The target is a HEAT repeat domain-containing protein from Nitrospirota: MQDEEMKAMLIEYMGRGFLDNIIALFRQDASVYPFIADMLGDESIHVRLGTVALVEELVKDHGQELRAAVPGLIGLLKHENPTIRGDAASVLGTIRDPSAQKALTASLEDAHPGVREAAREALADIG

The starting binder is an antibody Fv: VH: EVQLVQSGAEVKKPGESLKISCKGSGYNSTVERIGWVRQMPGKGLEWMGDIYVDISWPYYSEKFKVQVTISADKSISTAYLQWSSLKASDTAMYYCARLVAFALDVKDYWGQGTLVTVSS VL: DIVMTQTPLSLSVTPGQPASISCRSSQSLLTVLFGNGLHWYLQKPGQSPQLLIYEASNRFEGVPDRFSGSGSGTDFTLKISRVEAEDVGVYYCMQLAERPFTFGQGTKVEIK

This is the structural model for those sequences.
Amino acid sequence: MQDEEMKAMLIEYMGRGFLDNIIALFRQDASVYPFIADMLGDESIHVRLGTVALVEELVKDHGQELRAAVPGLIGLLKHENPTIRGDAASVLGTIRDPSAQKALTASLEDAHPGVREAAREALADIG
Amino acid sequence: EVQLVQSGAEVKKPGESLKISCKGSGYNSTVERIGWVRQMPGKGLEWMGDIYVDISWPYYSEKFKVQVTISADKSISTAYLQWSSLKASDTAMYYCARLVAFALDVKDYWGQGTLVTVSS
Amino acid sequence: DIVMTQTPLSLSVTPGQPASISCRSSQSLLTVLFGNGLHWYLQKPGQSPQLLIYEASNRFEGVPDRFSGSGSGTDFTLKISRVEAEDVGVYYCMQLAERPFTFGQGTKVEIK
Repeated sequence: MQDEEMKAMLIEYMGRGFLDNIIALFRQDASVYPFIADMLGDESIHVRLGTVALVEELVKDHGQELRAAVPGLIGLLKHENPTIRGDAASVLGTIRDPSAQKALTASLEDAHPGVREAAREALADIG
Repeated sequence: EVQLVQSGAEVKKPGESLKISCKGSGYNSTVERIGWVRQMPGKGLEWMGDIYVDISWPYYSEKFKVQVTISADKSISTAYLQWSSLKASDTAMYYCARLVAFALDVKDYWGQGTLVTVSS
Repeated sequence: DIVMTQTPLSLSVTPGQPASISCRSSQSLLTVLFGNGLHWYLQKPGQSPQLLIYEASNRFEGVPDRFSGSGSGTDFTLKISRVEAEDVGVYYCMQLAERPFTFGQGTKVEIK
């Protein structure tokens, strides 16, 4: 399947309420992890909430695979929507990949106080 | 061991409210989908709707979306099915179920059922 | 809504003989990401339903190998190679491919 088609399908199924199916797919297929950032950057709050829940579940037993999502999540720290920037910071803290420390440190200077708080908490989690 | 334990049988009159519960135990995941299934006397199974307990996001079958409310309390791993005004036609067995059909960790858990009888 | 149609609705079987139940959906149940969203359940008298076959053809743990499922897209079959007394009950196909999820009407299996 082409990357654009896979991204669109993941977002569609998350929005249609198939969170448990998406979790099962991620447990079986490490190639889909980079799409986490696309899902967390979606305009639908339902898709974003499902993506946060997806990461929180995967970190329990697939933490190493989650590192593949980190570059895209770092990209979201520059998103125009401060809610998405804050969510990205929080998710990076959940994953605890030290490679996010530099980008999260820059987010301590974000214009939005909620993003600064999320970045501070994420840096503490990575520690 | 995973269990879904439902609240006990109910005998009600038309117009009364009712909230029945489905409590899960024996598992660690909060992203499980808890569904509600109606079975009218002598009839087949009907999917009423479901909820992801962790995010409290309900989904309804069109037939049931104005008749019942599906809700959850994450802190006690419990899903609820609620009527504001019961009708005699609500007399049925109601099951809760946790179905994860697309995974290496396929799950099939059903509550024991809650019989609701609505009569004058 | 996806309509699930089972045939036959009732089946009377001599013990030890095979049985076959068909389930047809009004739309394809083959999903791009998750395979066929079609499952088979048995509800024995007085009991909650129990899963037999998931994703059209996979036996759930503990289900005897006399039960098998086949099919894809819109046409699915459950087969019991040798019906036993404990197989009595109502068999349902269910789709979990598209919301709202839907059941077939059920097939009552009896021993004659």

Numbering is sequential along each chain. Binder residues are marked VH or VL, and unmarked residues belong to the target.

The site is mostly helical, with a short loop at Gly17 and Phe18. VL CDR1 lies against a hydrophobic patch including Met9, Tyr13 and Ile22, while VL CDR3 meets the loop. VH Arg33 forms a salt bridge with Asp20, and VH Tyr52 hydrogen bonds to that aspartate and the nearby backbone. Other VH contacts reach Gln28, His46 and Glu57.

All structures and outcomes here are computed predictions, unverified by experiment. Each trial modifies the incumbent, meaning the best design so far.

## Trial 1: VL F101I

In mutant VL F101I, predicted binding is greatly diminished. VL Phe101, in CDR3, rests against Phe18, whereas the isoleucine variant has no reliable placement on the target. A branched aliphatic side chain may be a poor substitute for the flat ring.

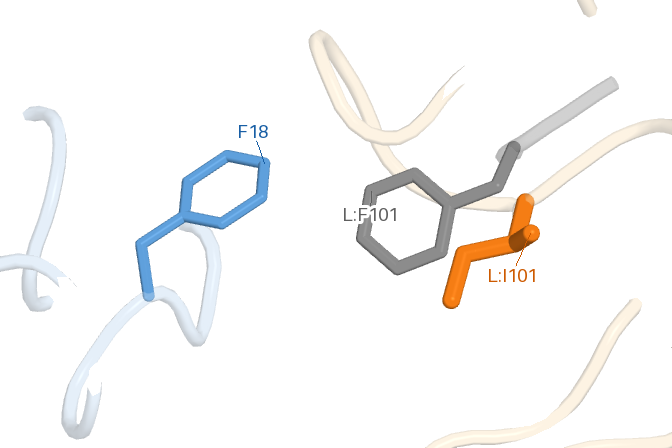
VL F101I beside Phe18, with the old side chain gray, the new one orange and target residues blue. In every panel, a dashed line is a polar contact in that particular model; only those that persist from model to model count as bonds in the text.

## Trial 2: VH F102N

Modelled binding strength for VH F102N seems level with the incumbent. The CDR3 phenylalanine packs against Asn21, while asparagine only grazes Asn21 and Ala24. VH Leu104 gains contact with Ala24, but VH Asp105 comes near the like-charged Asp20. The ring looks dispensable, though the replacement is not kept.

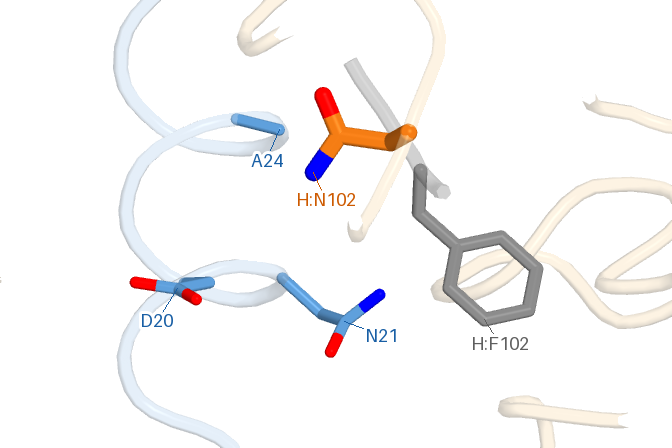
VH F102N with Asp20, Asn21 and Ala24.

## Trial 3: VL F101Y

Against the incumbent, VL F101Y is predicted to lose heavily on binding. Tyrosine retains the ring that meets Phe18, yet no dependable complex emerges. Aromaticity alone is apparently insufficient, and the added hydroxyl may lack room or a partner.

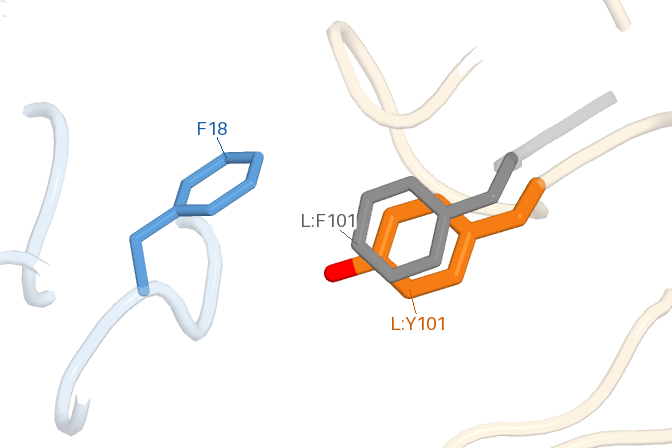
VL F101Y next to Phe18.

## Trial 4: VH W57Q

As for VH W57Q, the modelled binder ends up binding about as well as before. The CDR2 tryptophan covers His46 and Leu49. Glutamine gives up Leu49 but still touches His46 and adds a hydrogen bond to it, plausibly a fair exchange. Some packing shifts elsewhere, and the incumbent stays.

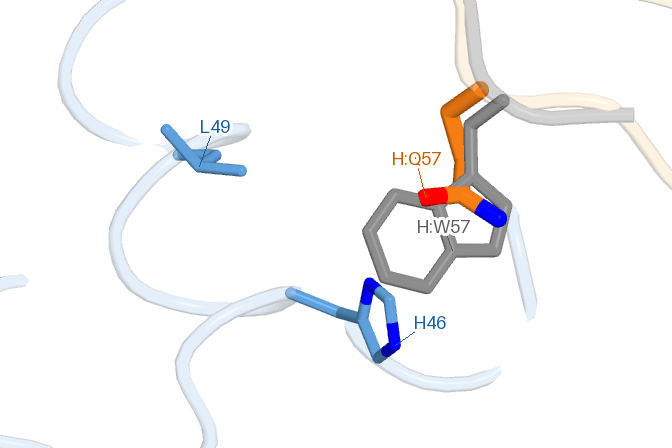
VH W57Q with His46 and Leu49.

## Trial 5: VL A97F

In mutant VL A97F, predicted binding is preserved. The CDR3 alanine only brushes Arg16 and Phe18. Phenylalanine hydrogen bonds to Arg16 through its own backbone, which requires no ring, while VH Ser29 loses its bond to Glu57. The replacement is not carried forward.

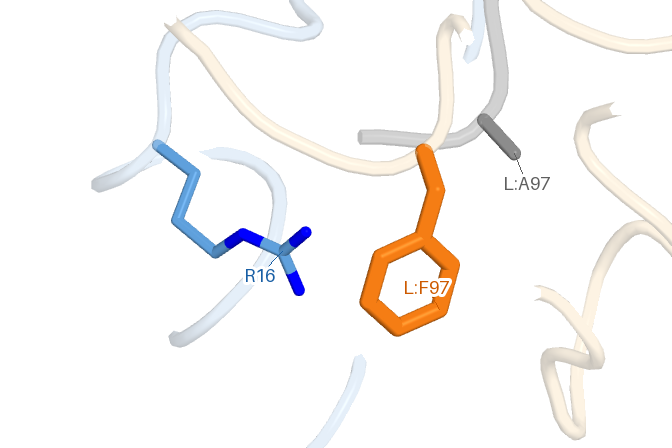
VL A97F beside Arg16.

## Trial 6: VH W57R

Computed binding strength for VH W57R seems far lower than for the incumbent. Where tryptophan lies on His46 and Leu49, arginine yields no convincing complex. Since glutamine is tolerated, the likelier problem is arginine's charge or length rather than loss of the ring.

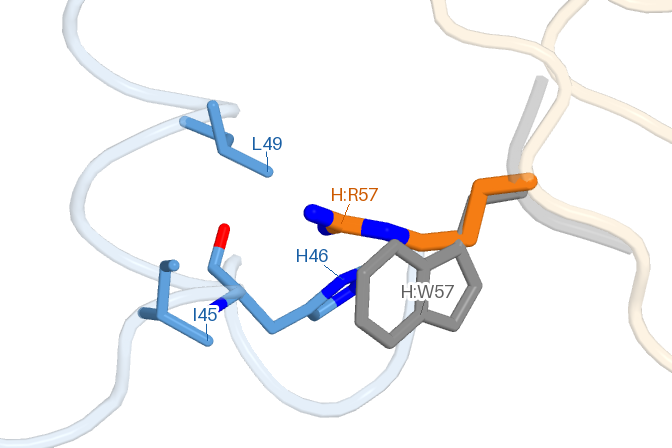
VH W57R overlaid on the incumbent's pose, with Ile45, His46 and Leu49.

## Trial 7: VL V32T and VL E98K

Against the incumbent, VL V32T with VL E98K is expected to lose badly on binding. VL Val32 touches Met1 and Met9, and VL Glu98 skims Arg16 and Phe18. The variant cannot be placed reliably. A hydroxyl among methionines or a positive charge near Arg16 could each be responsible.

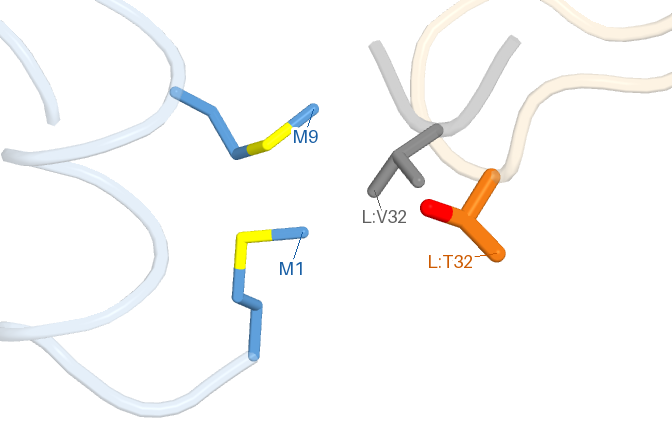
VL V32T superimposed on the incumbent's pose, with Met1 and Met9.

## Trial 8: VL A97L and VL R99L

With VL A97L and VL R99L, the binder ends up binding much worse in the prediction. VL Arg99 hydrogen bonds to the backbone of Arg16 and Gly17, which a leucine side chain cannot do, and the variant finds no settled pose. VL position 97 has already accepted phenylalanine, so suspicion falls on the lost arginine, although this pair cannot establish that.

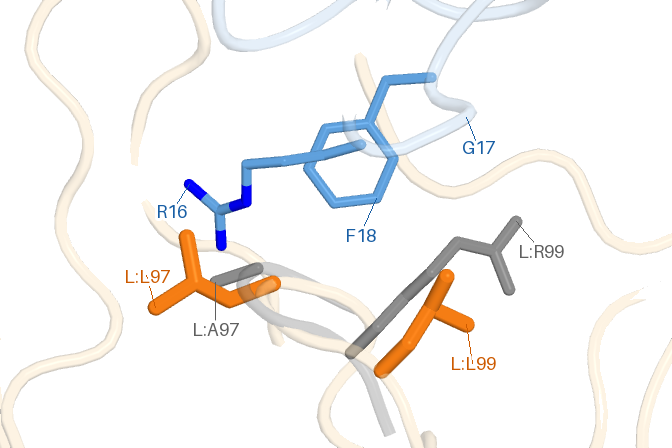
VL R99L and VL A97L with Arg16, Gly17 and Phe18.

## Trial 9: VH Y52R and VH I55M

In the mutant carrying VH Y52R and VH I55M, predicted binding is sharply diminished. In CDR2, VH Tyr52 both packs and hydrogen bonds along Gly17, Leu19 and Asp20, while VH Ile55 scarcely reaches Ala53. No trustworthy pose results. Losing the tyrosine's close fit is a plausible cause, but methionine may contribute.

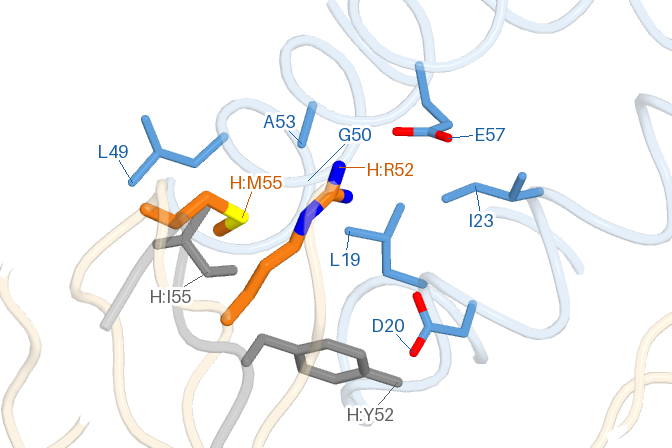
VH Y52R and VH I55M with target residues including Leu19, Asp20 and Ala53.

## Trial 10: VH W57L and VL F34Y

Modelled binding strength for VH W57L with VL F34Y seems far below the incumbent's. One replacement shrinks the side chain over His46 and Leu49. The other adds a hydroxyl to a CDR1 ring nestled among Tyr13, Asn21, Ile22 and Leu25. The resulting placement is uncertain, and this trial cannot separate the effects.

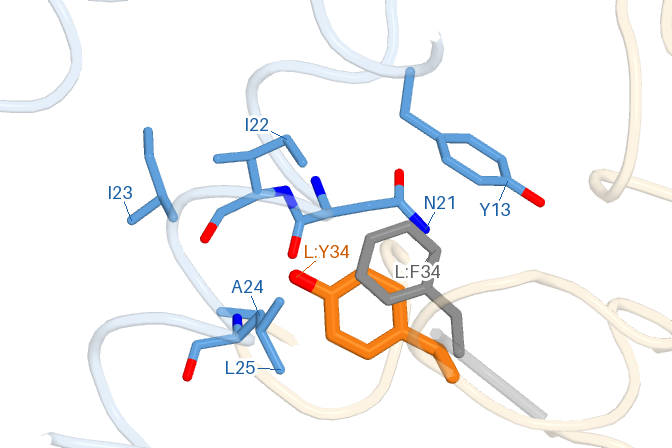
VL F34Y laid onto the incumbent's pose, with Tyr13 and Asn21 through Leu25.

## Trial 11: VH S29Y and VL R99K

Against the incumbent, VH S29Y with VL R99K is predicted to lose on binding. In VH CDR1, serine's hydrogen bond to Glu57 gives way to tyrosine packing against Lys60. The new VL lysine keeps the bond to Gly17's backbone but not Arg16's, perhaps because its amine spans less than a guanidinium group. VL Ala97 picks up a bond to Arg16, while VH Tyr59 loses His46, so the cost may be distributed.

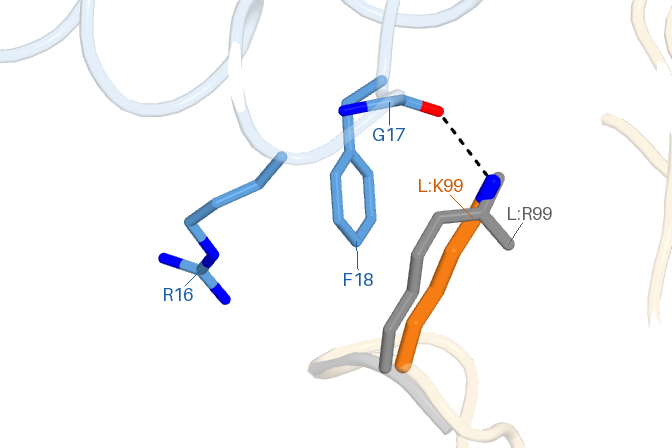
VL R99K with Arg16, Gly17 and Phe18.

## Trial 12: VL F34Y

As for VL F34Y alone, the modelled binder ends up binding far worse. Phenylalanine fits among Tyr13, Asn21, Ile22 and Leu25, but tyrosine gives no credible pose. Burying a hydroxyl in this largely nonpolar pocket is probably costly. This replacement could account for trial 10, leaving the effect of VH W57L unknown.

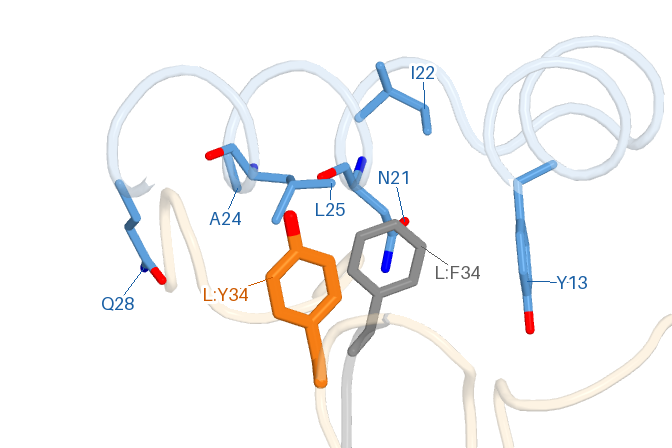
VL F34Y overlaid on the incumbent's pose, with neighbours including Tyr13, Asn21, Ile22 and Leu25.

## Trial 13: VL F101W

In mutant VL F101W, computed binding is strongly diminished. Tryptophan loses the packing against Phe18 and merely grazes Gly17. VH Val100 gains contact with Asp20, but VH Ser29 lets go of Glu57 and VH Tyr59 of His46, suggesting that the larger ring disturbs how the Fv sits. The starting design remains the incumbent.

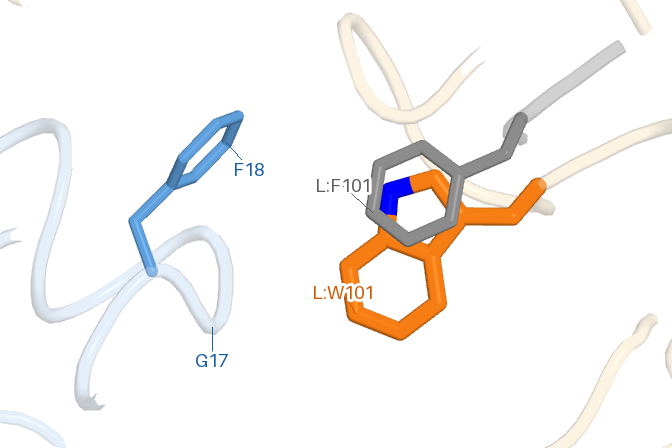
VL F101W with Gly17 and Phe18.

## Trial 14: VH L104K and VL V32P

Predicted binding strength for VH L104K with VL V32P seems higher than for the incumbent. In VH CDR3, lysine retains little of leucine's contact with Gln28. In VL CDR1, proline keeps Met9 and trades Met1 for Tyr13, possibly stiffening the loop too. The backbone of VH Asn28 also gains a hydrogen bond to Lys60. Neither replacement can be credited alone, and both enter the new incumbent.

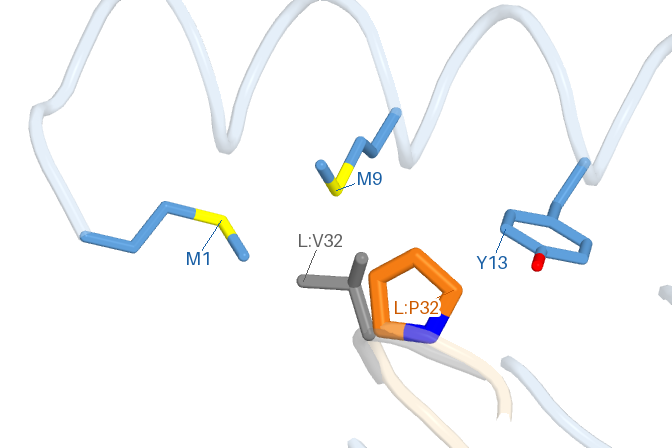
VL V32P with Met1, Met9 and Tyr13.

## Trial 15: VL G37L

Against the incumbent, VL G37L is expected to win on binding. The CDR1 glycine has no steady target contact, and leucine only brushes Asn21, so direct contact explains little. Elsewhere, VL Leu33 gains Leu10 and the VL Ala97 backbone bonds to Arg16, while VL Arg99 stops packing against Phe18. Leucine may help by bracing the loop, and it is carried forward.

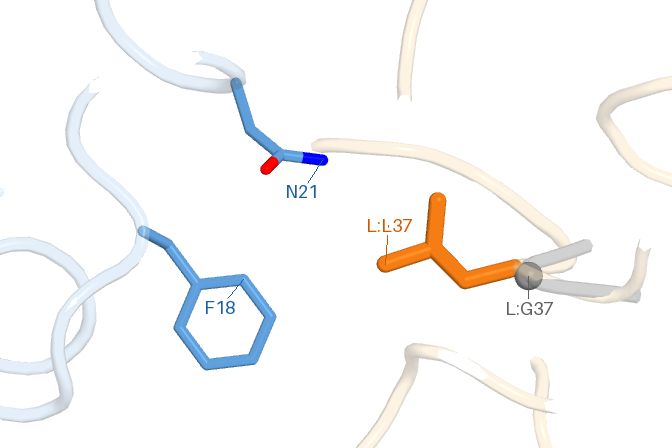
VL G37L with Phe18 and Asn21.

## Trial 16: VH T30N and VH Y52R

With VH T30N and VH Y52R, the binder ends up binding worse in the model. In the incumbent, VH Thr30 in CDR1 hydrogen bonds to Glu57 and Lys60, whereas asparagine makes no lasting contact. Arginine forms a salt bridge with Asp20 and still touches Leu19, but lacks tyrosine's bonds to the target backbone. VH Val31 also loses Leu19 and Ile23. The salt bridge apparently cannot repay these combined losses, and neither replacement is kept.

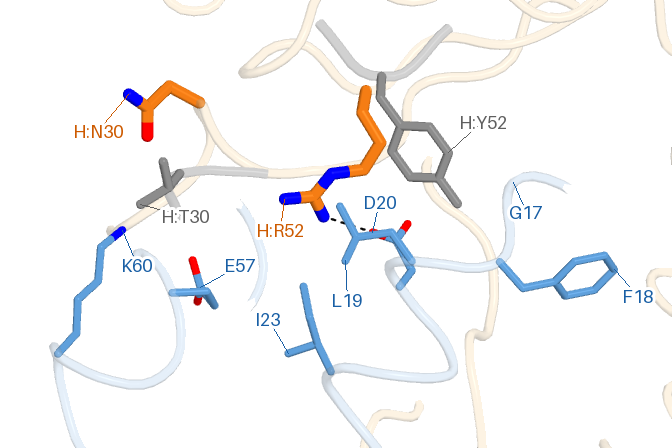
VH Y52R and VH T30N with target residues including Gly17, Leu19, Asp20, Glu57 and Lys60.

## The resulting design and what the target favors

The best design carries VH L104K, VL V32P and VL G37L, and is predicted to bind far better than the start: VH: EVQLVQSGAEVKKPGESLKISCKGSGYNSTVERIGWVRQMPGKGLEWMGDIYVDISWPYYSEKFKVQVTISADKSISTAYLQWSSLKASDTAMYYCARLVAFAKDVKDYWGQGTLVTVSS VL: DIVMTQTPLSLSVTPGQPASISCRSSQSLLTPLFGNLLHWYLQKPGQSPQLLIYEASNRFEGVPDRFSGSGSGTDFTLKISRVEAEDVGVYYCMQLAERPFTFGQGTKVEIK

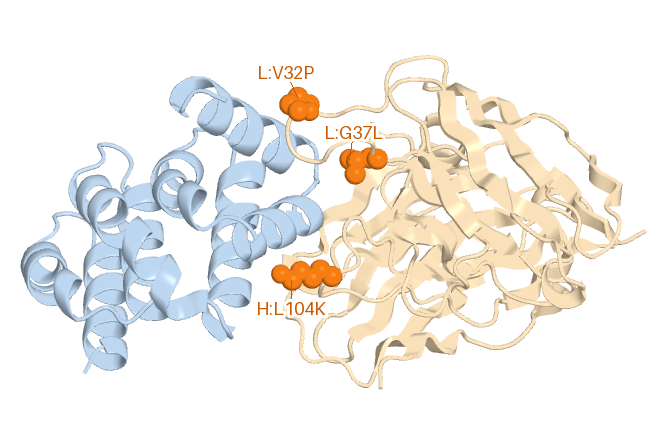
The final complex, with the target pale blue, the binder pale orange and side chains that differ from the start as orange spheres.

The predictions favor a nonpolar VL CDR1 against the patch around Met9 and Tyr13, with VL Pro32, VL Leu33 and VL Phe34 making contact and VL Leu37 nearby. The proline's support comes only in combination with VH Lys104. Along Arg16 to Asp20, they favor VL Arg99 and VH Tyr52 as hydrogen-bond partners for the target backbone, and farther out, VH Thr30 for Glu57 and Lys60. That evidence also comes from paired replacements. The salt bridge from VH Arg33 to Asp20 persists but is untested.

Phenylalanine is the preferred side chain tried at VL 34 and VL 101, although the latter's packing against Phe18 is not evident in the final interface. There is more latitude at VH 102, VL 97 and VH 57, which accept asparagine, phenylalanine and glutamine respectively without predicted gain. The predictions argue against tyrosine at VL 34, against isoleucine, tyrosine or tryptophan at VL 101, against arginine at VH 57, and against giving up well-placed hydrogen bonds and packing for an extra salt bridge.